# A nanobody interface on an archaeal ArsR family regulator

A phenylalanine stands out at this site, set in a loop between an arginine and a tryptophan, with helices and several acidic side chains nearby. The target is an ArsR family transcriptional regulator from a Candidatus Bathyarchaeota archaeon, possibly a single domain of it, and the binder is a nanobody of 120 residues.

Target sequence: MLKILFGDNALTKILDFFLENRFWDYTKTDVAREAEVSRVQLYRVWPILEKLRIVKPSRKIGATVLYKANTESPIFKKLSELALEIASKAHEETIKEEEKVAVPVEA

Starting nanobody: QVQLQESGGGLVQAGGSLRLSCAASGSIFIILETGWYRQAPGKQRELVAAINSRGRSKYANSVKGRFTISRDNAANTVYLQMNSLKPEDTAVYYCNVDAYGRGKDDYEYWGQGTQVTVSS

In silico complex, binder last:
């Protein structure tokens, strides 16, 4: 969703992951695996996700902290709204392209 | 105007099985995630299973190996197969859907709940 506008990179992969996976919490290792980013890339972008409160700690198992989408965050809410608008606009453009296939041929 | 229709609850003896269904209909654009929660009397609602848009599922430790969540994308329906049921599984089970609707609204939808009662 966000990758349509901002490109397919580590940040957008992780953001789209949390927009699509709101119910459970995850370790950073789980996030990297499921969002298909390297651990190095995840660790580079993770501090900003915490700083902007897009993700939040949920619980701790031993030394490992699990994180969850922070759906109450104003920034997260606006990202969700933007993702919806992007997906909706891309869908509209697909429909318009299908209608243009029937453009009349002039003699 | 998304509607959720839960079904499949009931009374069953310990060791038995039930299959819950959660069918979503209406003005749905995209379903992001579907989860099953349960709430026993006097207890907090807890997430027992969820399945995301990519078909990946996760389970609470208390139900792993006994419950299976699955999805029929064509029917916008999510199932919870509950095997080897125990009296402690007795609860009202709620379907929760996180979806985008066609009106550009961000939707979180809850079903009305279906009672599951497991007798000794």
């Amino acid at each position: 969703m966000l990758k349509i506008l901002f490109g397919d990179n580590a940040l957008t992969k992780i953001l789209d992951f949390f927009l699509e996976n709101r119910f459970w919490d995850y370790t950073k290792t789980d996030v990297a695996r499921e969002a298909e980013v390297s651990r190095v890339q995840l660790y580079r972008v993770w501090p900003i996700l915490e700083k902007l409160r897009i993700v939040k700690p949920s619980r701790k198992i031993g030394a490992t902290v699990l994180y969850k989408a922070n759906t109450e965050s104003p920034i997260f809410k606006k990202l969700s709204e933007l993702a919806l608008e992007i997906a909706s606009k891309a869908h509209e453009e697909t429909i318009k392209e299908e209608e243009k296939v029937a453009v009349p041929v002039e003699a | 105007q998304v509607q959720l229709q839960e079904s499949g609850g009931g009374l069953v003896q310990a060791g038995g099985s039930l299959r819950l269904s959660c069918a979503a209909s209406g003005s749905i654009f995209i379903i992001l995630e579907t989860g099953w929660y349960r709430q026993a009397p006097g207890k907090q609602r807890e997430l027992v299973a969820a399945i995301n848009s990519r078909g990946r599922s996760k389970y609470a430790n208390s139900v792993k190996g006994r419950f299976t969540i699955s999805r029929d994308n064509a029917a916008n329906t999510v199932y919870l197969q509950m095997n080897s049921l125990k009296p402690e599984d007795t609860a009202v089970y709620y379907c929760n859907v996180d979806a985008y609707g066609r009106g550009k609204d961000d939707y979180e939808y809850w079903g009305q709940g279906t009672q599951v009662t497991v007798s000794s």

All structures and changes in binding described here come from computation, and none has been measured. Numbering is sequential along each chain and does not follow an antibody scheme.

The phenylalanine is target F23. In the starting model it is surrounded by binder E33, L47, A50, N96 and D98. Each variant carries one mutation and is compared with the parent, meaning the best design up to that point.

## The edges of the site

R to S at position 56, in CDR2, is predicted to leave binding about the same. The arginine lies against target E34 and forms a salt bridge with it, whereas the short serine hardly reaches that residue. The ion pair therefore seems to contribute little, as is common where water competes for both charges. The parent keeps R56.

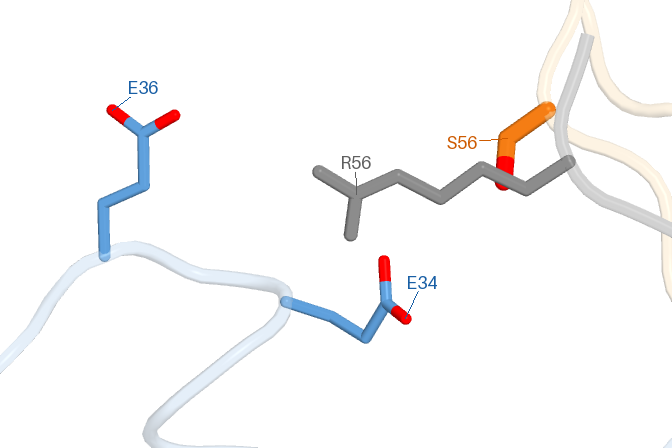
R to S at binder position 56 beside target E34 and E36, with the old side chain in gray, the new one in orange and target residues in blue. Dashes in these pictures mark polar contacts in a single prediction; the text goes by what most predictions agree on, which may be fewer bonds.

L to W at position 32, in CDR1, is predicted to weaken binding. Leucine rests on target E20, and the larger indole extends to R22 and A83 as well. Nearby, binder I30 gains contact with target A87, but binder F29 comes away from A87 and S88. The added bulk may disturb how CDR1 sits on the helix, and the mutation is dropped.

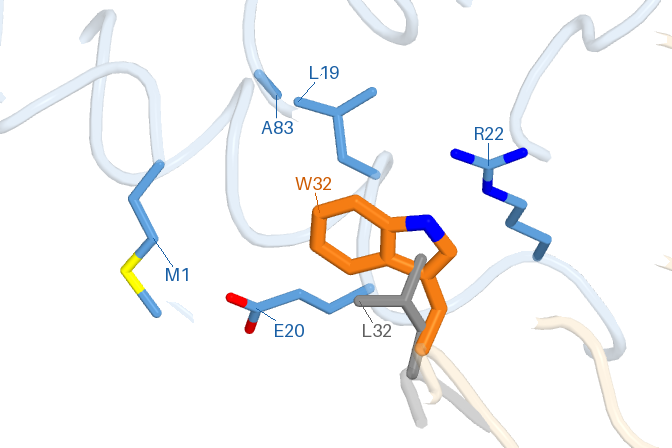
L to W at binder position 32, with target M1, L19, E20, R22 and A83.

With F to L at position 29, predicted binding is essentially unchanged. The CDR1 phenylalanine covers target A87, S88 and H91, while leucine settles against L84 on the same helix. This surface appears to accept either hydrophobic side chain, and F29 stays.

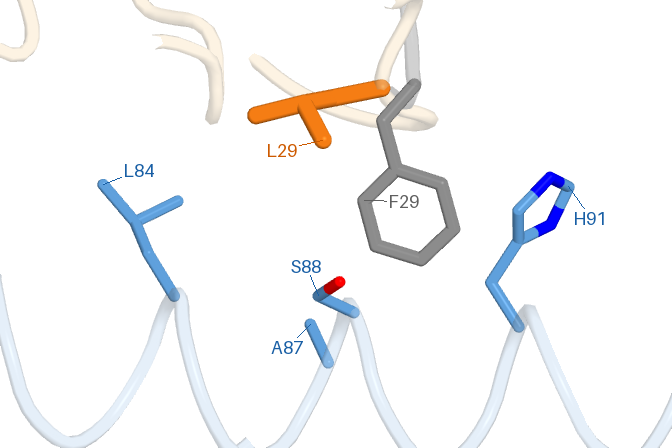
F to L at binder position 29, with target L84, A87, S88 and H91.

## The target loop from E20 to W24

N to H at position 96, in CDR3, makes no appreciable difference to predicted binding. Histidine lies against target F23 just as asparagine does, so the ring adds no new partner. Elsewhere, binder D105 comes close to the similarly charged target E81. The parent is retained.

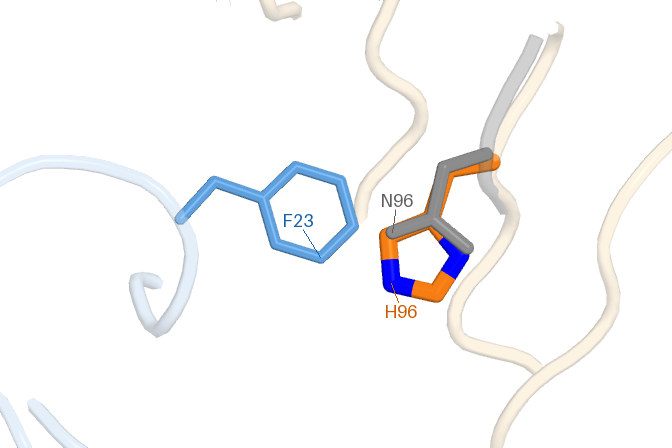
N to H at binder position 96, with target F23.

E to F at position 33, in CDR1, is predicted to weaken binding. The glutamate touches target N21 and F23 and hydrogen-bonds to the backbone of R22 and F23, which a phenyl ring cannot do. The variant has no reliably modelled binding mode, so its contacts cannot be described. E33 is kept.

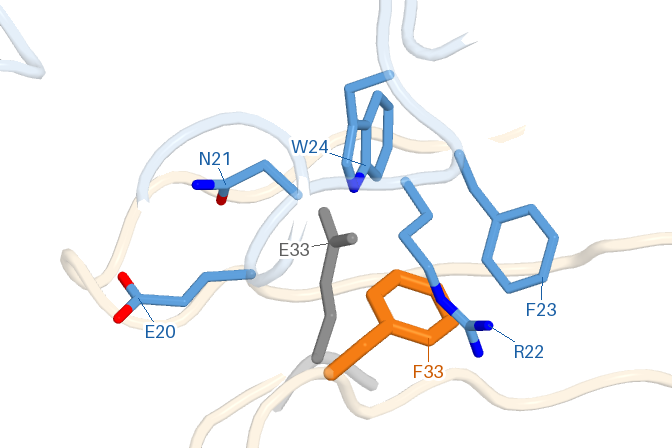
E to F at binder position 33, with the target loop from E20 to W24.

A to S at position 50, in CDR2, is predicted to be neutral for binding. Alanine contacts both target F23 and W24. Serine stays against W24 and hydrogen-bonds to it but no longer contacts F23, and this gain and loss may cancel. Alanine remains in the parent.

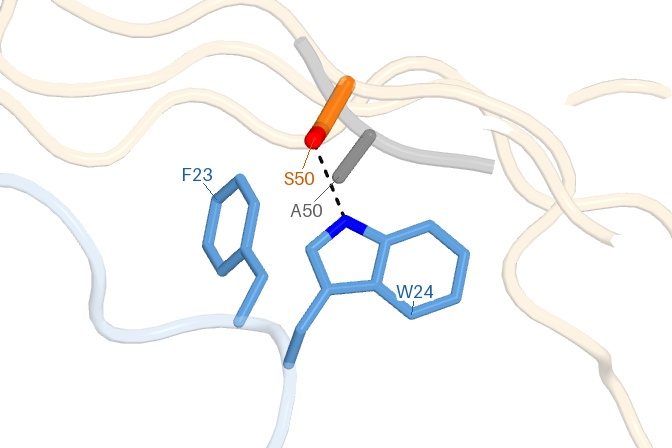
A to S at binder position 50, with target F23 and W24.

Predicted binding also holds level for S to Y at position 53. The CDR2 serine only grazes target E20, and tyrosine, despite its size, merely brushes E20 and A87. Meanwhile binder F29 loses its contacts with A87 and H91. The new ring apparently finds no surface to settle on and is not adopted.

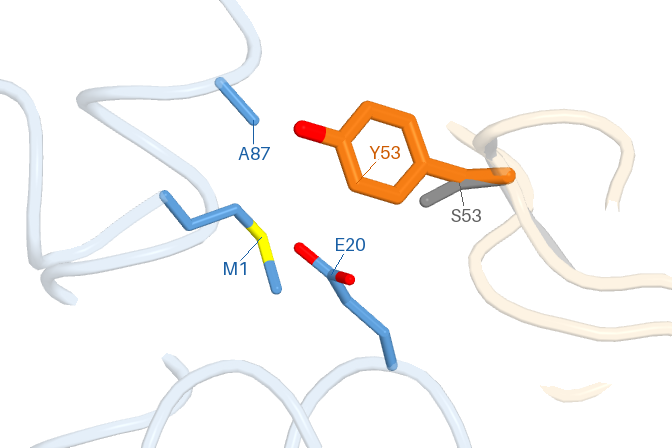
S to Y at binder position 53, with target M1, E20 and A87 and the old binder superposed on the new pose.

N to T at position 96 is predicted to have little effect on binding. The branched threonine maintains the contact with target F23. Asparagine, histidine and threonine thus perform alike, suggesting that this position borders the ring without demanding one exact shape. N96 is left in place.

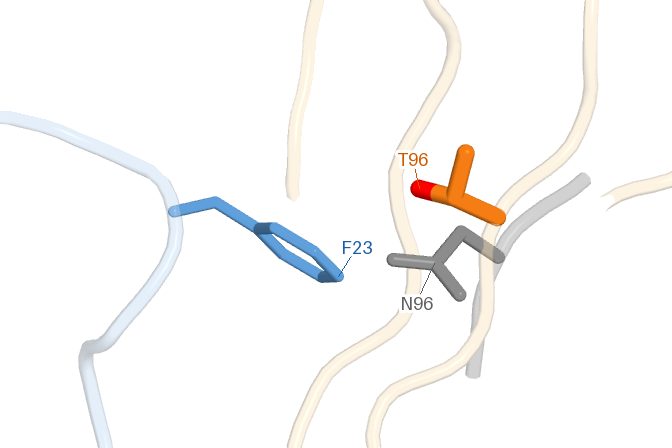
N to T at binder position 96, with target F23.

D to L at position 98, in CDR3, is predicted to strengthen binding. Aspartate contacts target R22 and F23 and forms a salt bridge with R22. Leucine gives up that bridge, keeps both contacts and also reaches E20. A nonpolar side chain plausibly suits the phenyl ring and the aliphatic stems of the charged residues, and it avoids the cost of stripping water from a carboxylate.

The surroundings adjust too: binder E33 now lies against target R22, binder N52 switches its hydrogen bond from target N21 to E34, and the backbone of binder S53 bonds to N21. This variant becomes the parent.

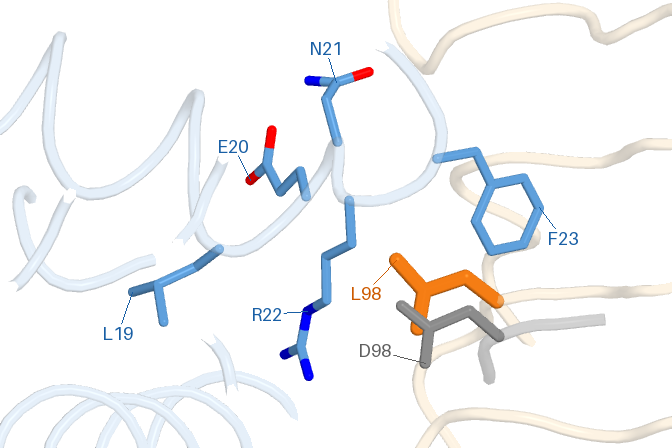
D to L at binder position 98, with target L19, E20, N21, R22 and F23.

## Flanking positions in the CDR loops

R to Y at position 54, in CDR2, is predicted to weaken binding. In this parent, the arginine lies along target E34, hydrogen-bonds to its backbone and forms a salt bridge with E36. Tyrosine instead hydrogen-bonds to E20. Binder N52 loses its bond to E34 and binder Y107 its bond to the backbone of target S80, although binder D106 gains a salt bridge with R22. A rigid ring may fit this polar edge less well than a flexible side chain, and R54 is retained.

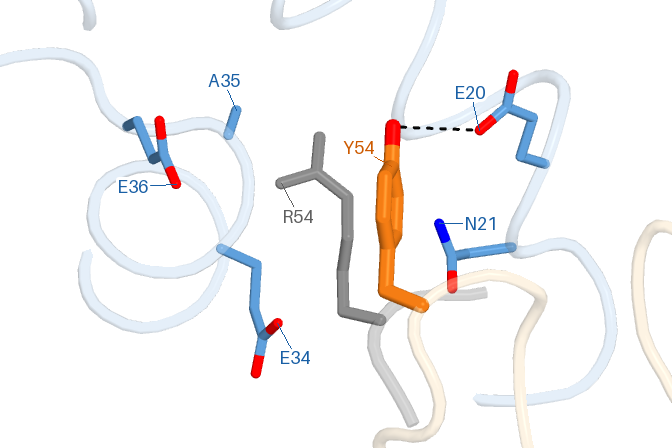
R to Y at binder position 54, with target E20, N21, E34, A35 and E36.

For K to Y at position 104, in CDR3, the prediction is no real change in binding. Neither side chain makes a persistent contact with the target in these models, so the swap has little to act on. The lysine stays.

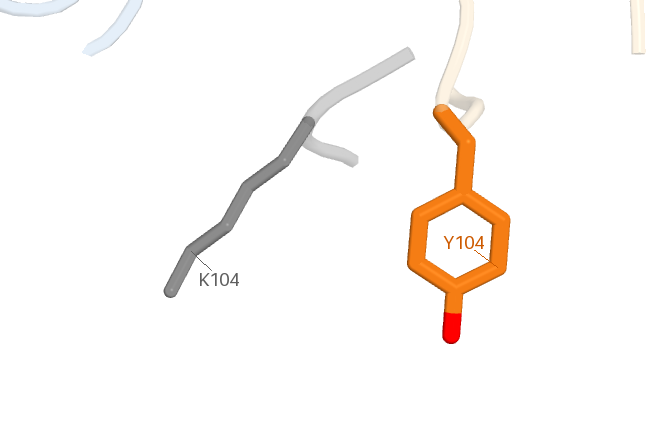
K to Y at binder position 104, with the old binder superposed on the new pose and no target residue close enough to draw.

L to N at position 32 is predicted to weaken binding. Asparagine loses the leucine's contact with target E20, finds no stable replacement, and the nanobody shifts on the target. Binder Y37 and A50 gain contact with F23 and binder N52 returns to N21, while the E33 contact with R22 and the S53 backbone bond to N21 disappear. Since both a bulkier and a more polar residue fare worse, leucine may help to seat CDR1, and it is kept.

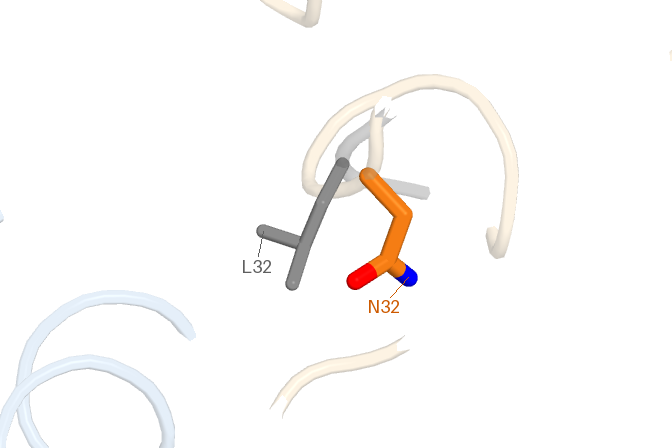
L to N at binder position 32, with the old binder superposed on the new pose and no target residue near enough to show.

## CDR3 and the helix bearing S80

D to E at position 106 is predicted to strengthen binding. The aspartate has no lasting target contact in the parent, but glutamate forms a salt bridge with target R22 and a hydrogen bond with S80. The charge is the same, so the gain probably comes from the reach of an extra methylene. R22 thereby regains the acidic partner it lost at position 98.

Elsewhere, binder F29 picks up target L84 and binder N52 moves from E34 back to N21, while binder L32 leaves E20 and binder E33 no longer packs against R22. The mutation is carried forward alongside L98.

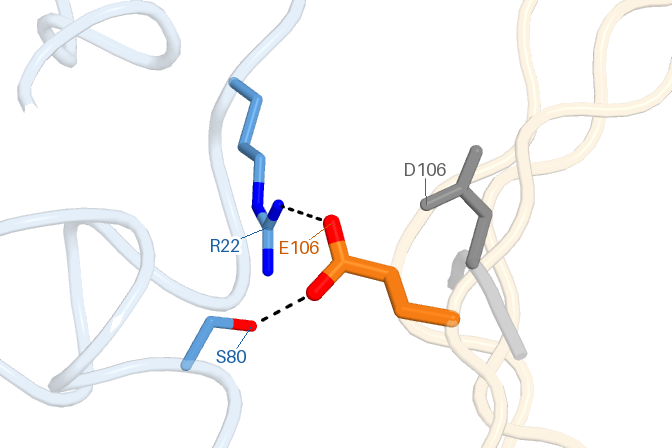
D to E at binder position 106, with target R22 and S80.

Y to W at position 100 is predicted to strengthen binding further. Tyrosine lies on target M1 and L84 and hydrogen-bonds to both the side chain and the backbone of S80. Tryptophan forgoes those bonds but covers A83 along with M1 and L84, and binder E33 recovers its packing against R22. On this nonpolar patch, a broader ring seems to be worth more than a hydroxyl. W100 joins L98 and E106 in the parent.

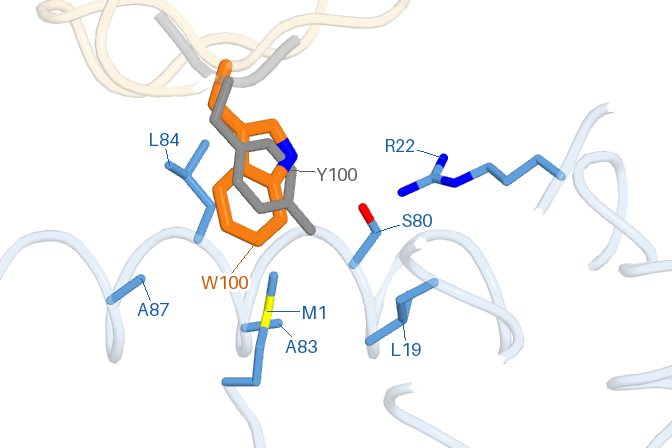
Y to W at binder position 100, with target residues including M1, S80, A83, L84 and A87.

## CDR1 and CDR2 along the target loop

S to D at position 53 leaves predicted binding much as it was. Where serine scarcely meets target E20, aspartate lies against it and brings like charges together. The added contact may offset the repulsion, or water may screen it. As with tyrosine, there is no advantage, and serine is kept.

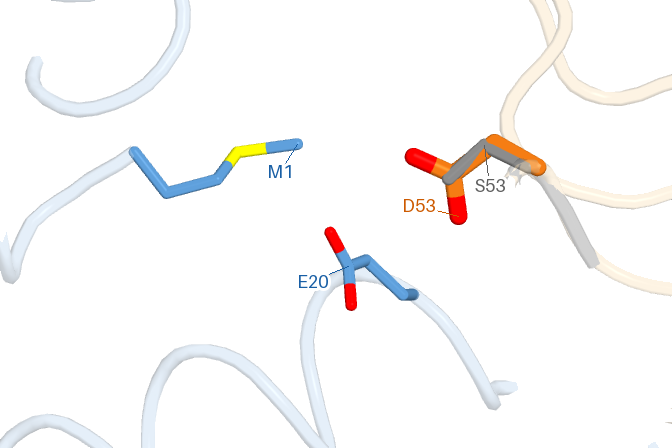
S to D at binder position 53, with target M1 and E20.

E to Q at position 33 is predicted to weaken binding greatly. Glutamine preserves the contacts with target N21 and F23 and the hydrogen bonds to the R22 and F23 backbone, though it loses the packing against R22. Binder K58 also loses its hydrogen bonds to target W24 and D25. These changes do not fully explain so large an effect. A likely factor is that a carboxylate accepts hydrogen bonds from backbone NH groups more strongly than a neutral amide does. The parent keeps E33.

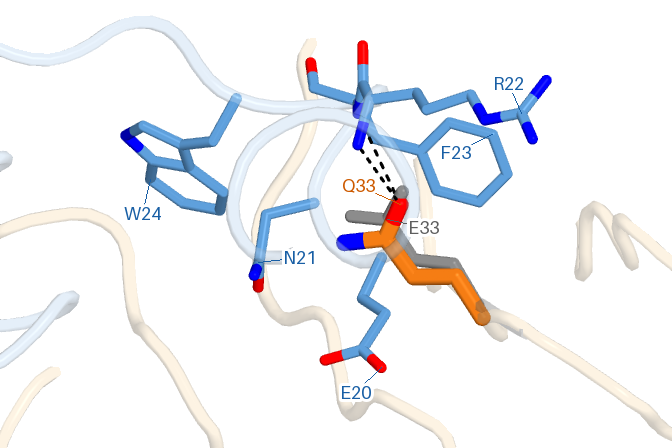
E to Q at binder position 33, with target E20, N21, R22, F23 and W24.

A large predicted weakening of binding also follows E to P at position 33. Proline touches only target F23, cannot make the glutamate's hydrogen bonds and restricts the CDR1 backbone. The nanobody shifts: binder Y37 meets F23, binder F29 leaves target L84, and binder K58 again loses its bonds to W24 and D25. The mutation is discarded. Every replacement tried here removes the carboxylate, which points to that group as an anchor.

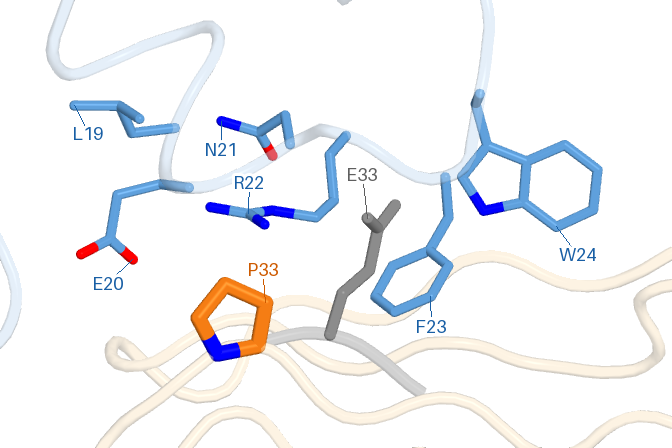
E to P at binder position 33, with the target stretch from L19 to W24.

K to R at position 58, in CDR2, is predicted neither to strengthen nor to weaken binding. Both residues lie on target W24 and Y26 and hydrogen-bond to W24 through their own backbone. Arginine exchanges the lysine's bond to the D25 backbone for a salt bridge with target D30, apparently an even trade. K58 remains.

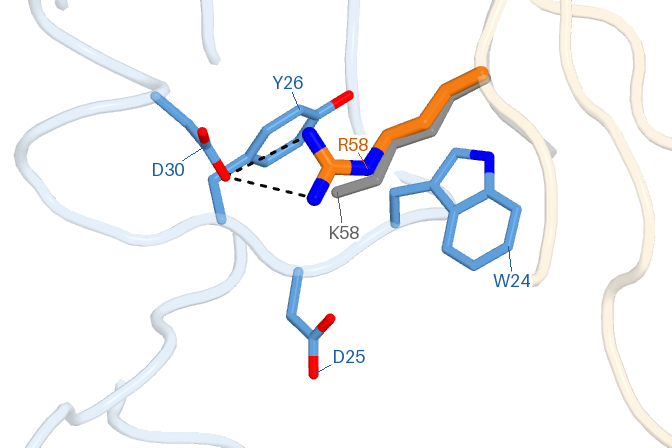
K to R at binder position 58, with target W24, D25, Y26 and D30.

R to E at position 54 has no notable effect on predicted binding. In the current parent, the arginine forms a salt bridge with target E20 but also sits near the positive K3. Glutamate removes both the attraction and that repulsion, and itself lies close to the negative E20. Positive charge thus seems dispensable here, and the earlier tyrosine result may reflect shape or the different parent. R54 stays.

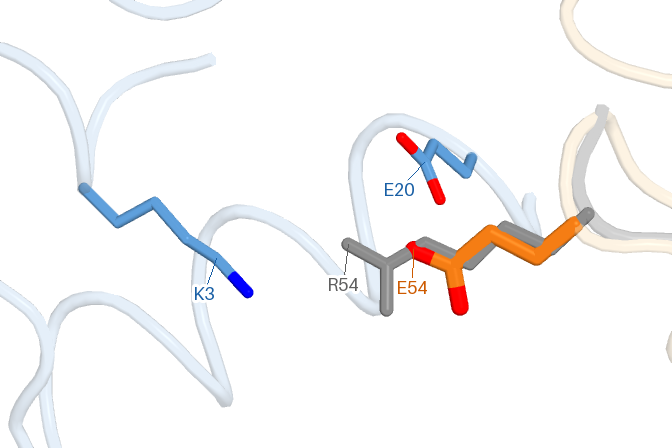
R to E at binder position 54, with target K3 and E20.

## The assembled interface

The best design combines D to L at position 98, D to E at position 106 and Y to W at position 100, all in CDR3. It is predicted to bind far more strongly than the starting nanobody, and its interface is modelled with confidence.

Final nanobody: QVQLQESGGGLVQAGGSLRLSCAASGSIFIILETGWYRQAPGKQRELVAAINSRGRSKYANSVKGRFTISRDNAANTVYLQMNSLKPEDTAVYYCNVLAWGRGKDEYEYWGQGTQVTVSS

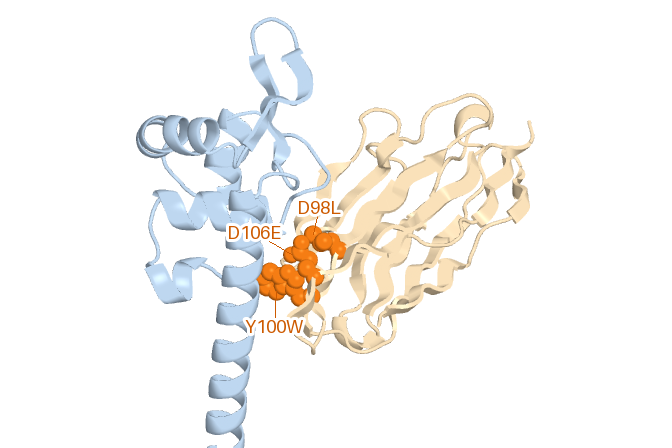
The whole final complex, with the target in pale blue, the binder in pale orange and side chains that differ from the start as orange spheres.

The predictions favor a binder that holds the backbone of target R22 and F23 with a glutamate at position 33 and encloses the F23 ring with L47, N96 and a hydrophobic leucine at 98. They favor a broad aromatic residue at 100 over target M1, A83 and L84, and an acid at 106 long enough to reach R22 and S80. Beside this core, either phenylalanine or leucine at 29 serves on the helix, and either lysine or arginine at 58 serves on W24 and Y26.

The substitutions tried at 50, 53, 56, 96 and 104 are tolerated but bring no predicted gain, and peripheral salt bridges appear to count for little. The predictions argue against tryptophan or asparagine in place of L32, against tyrosine at 54, and above all against replacing E33, even with the closely similar glutamine.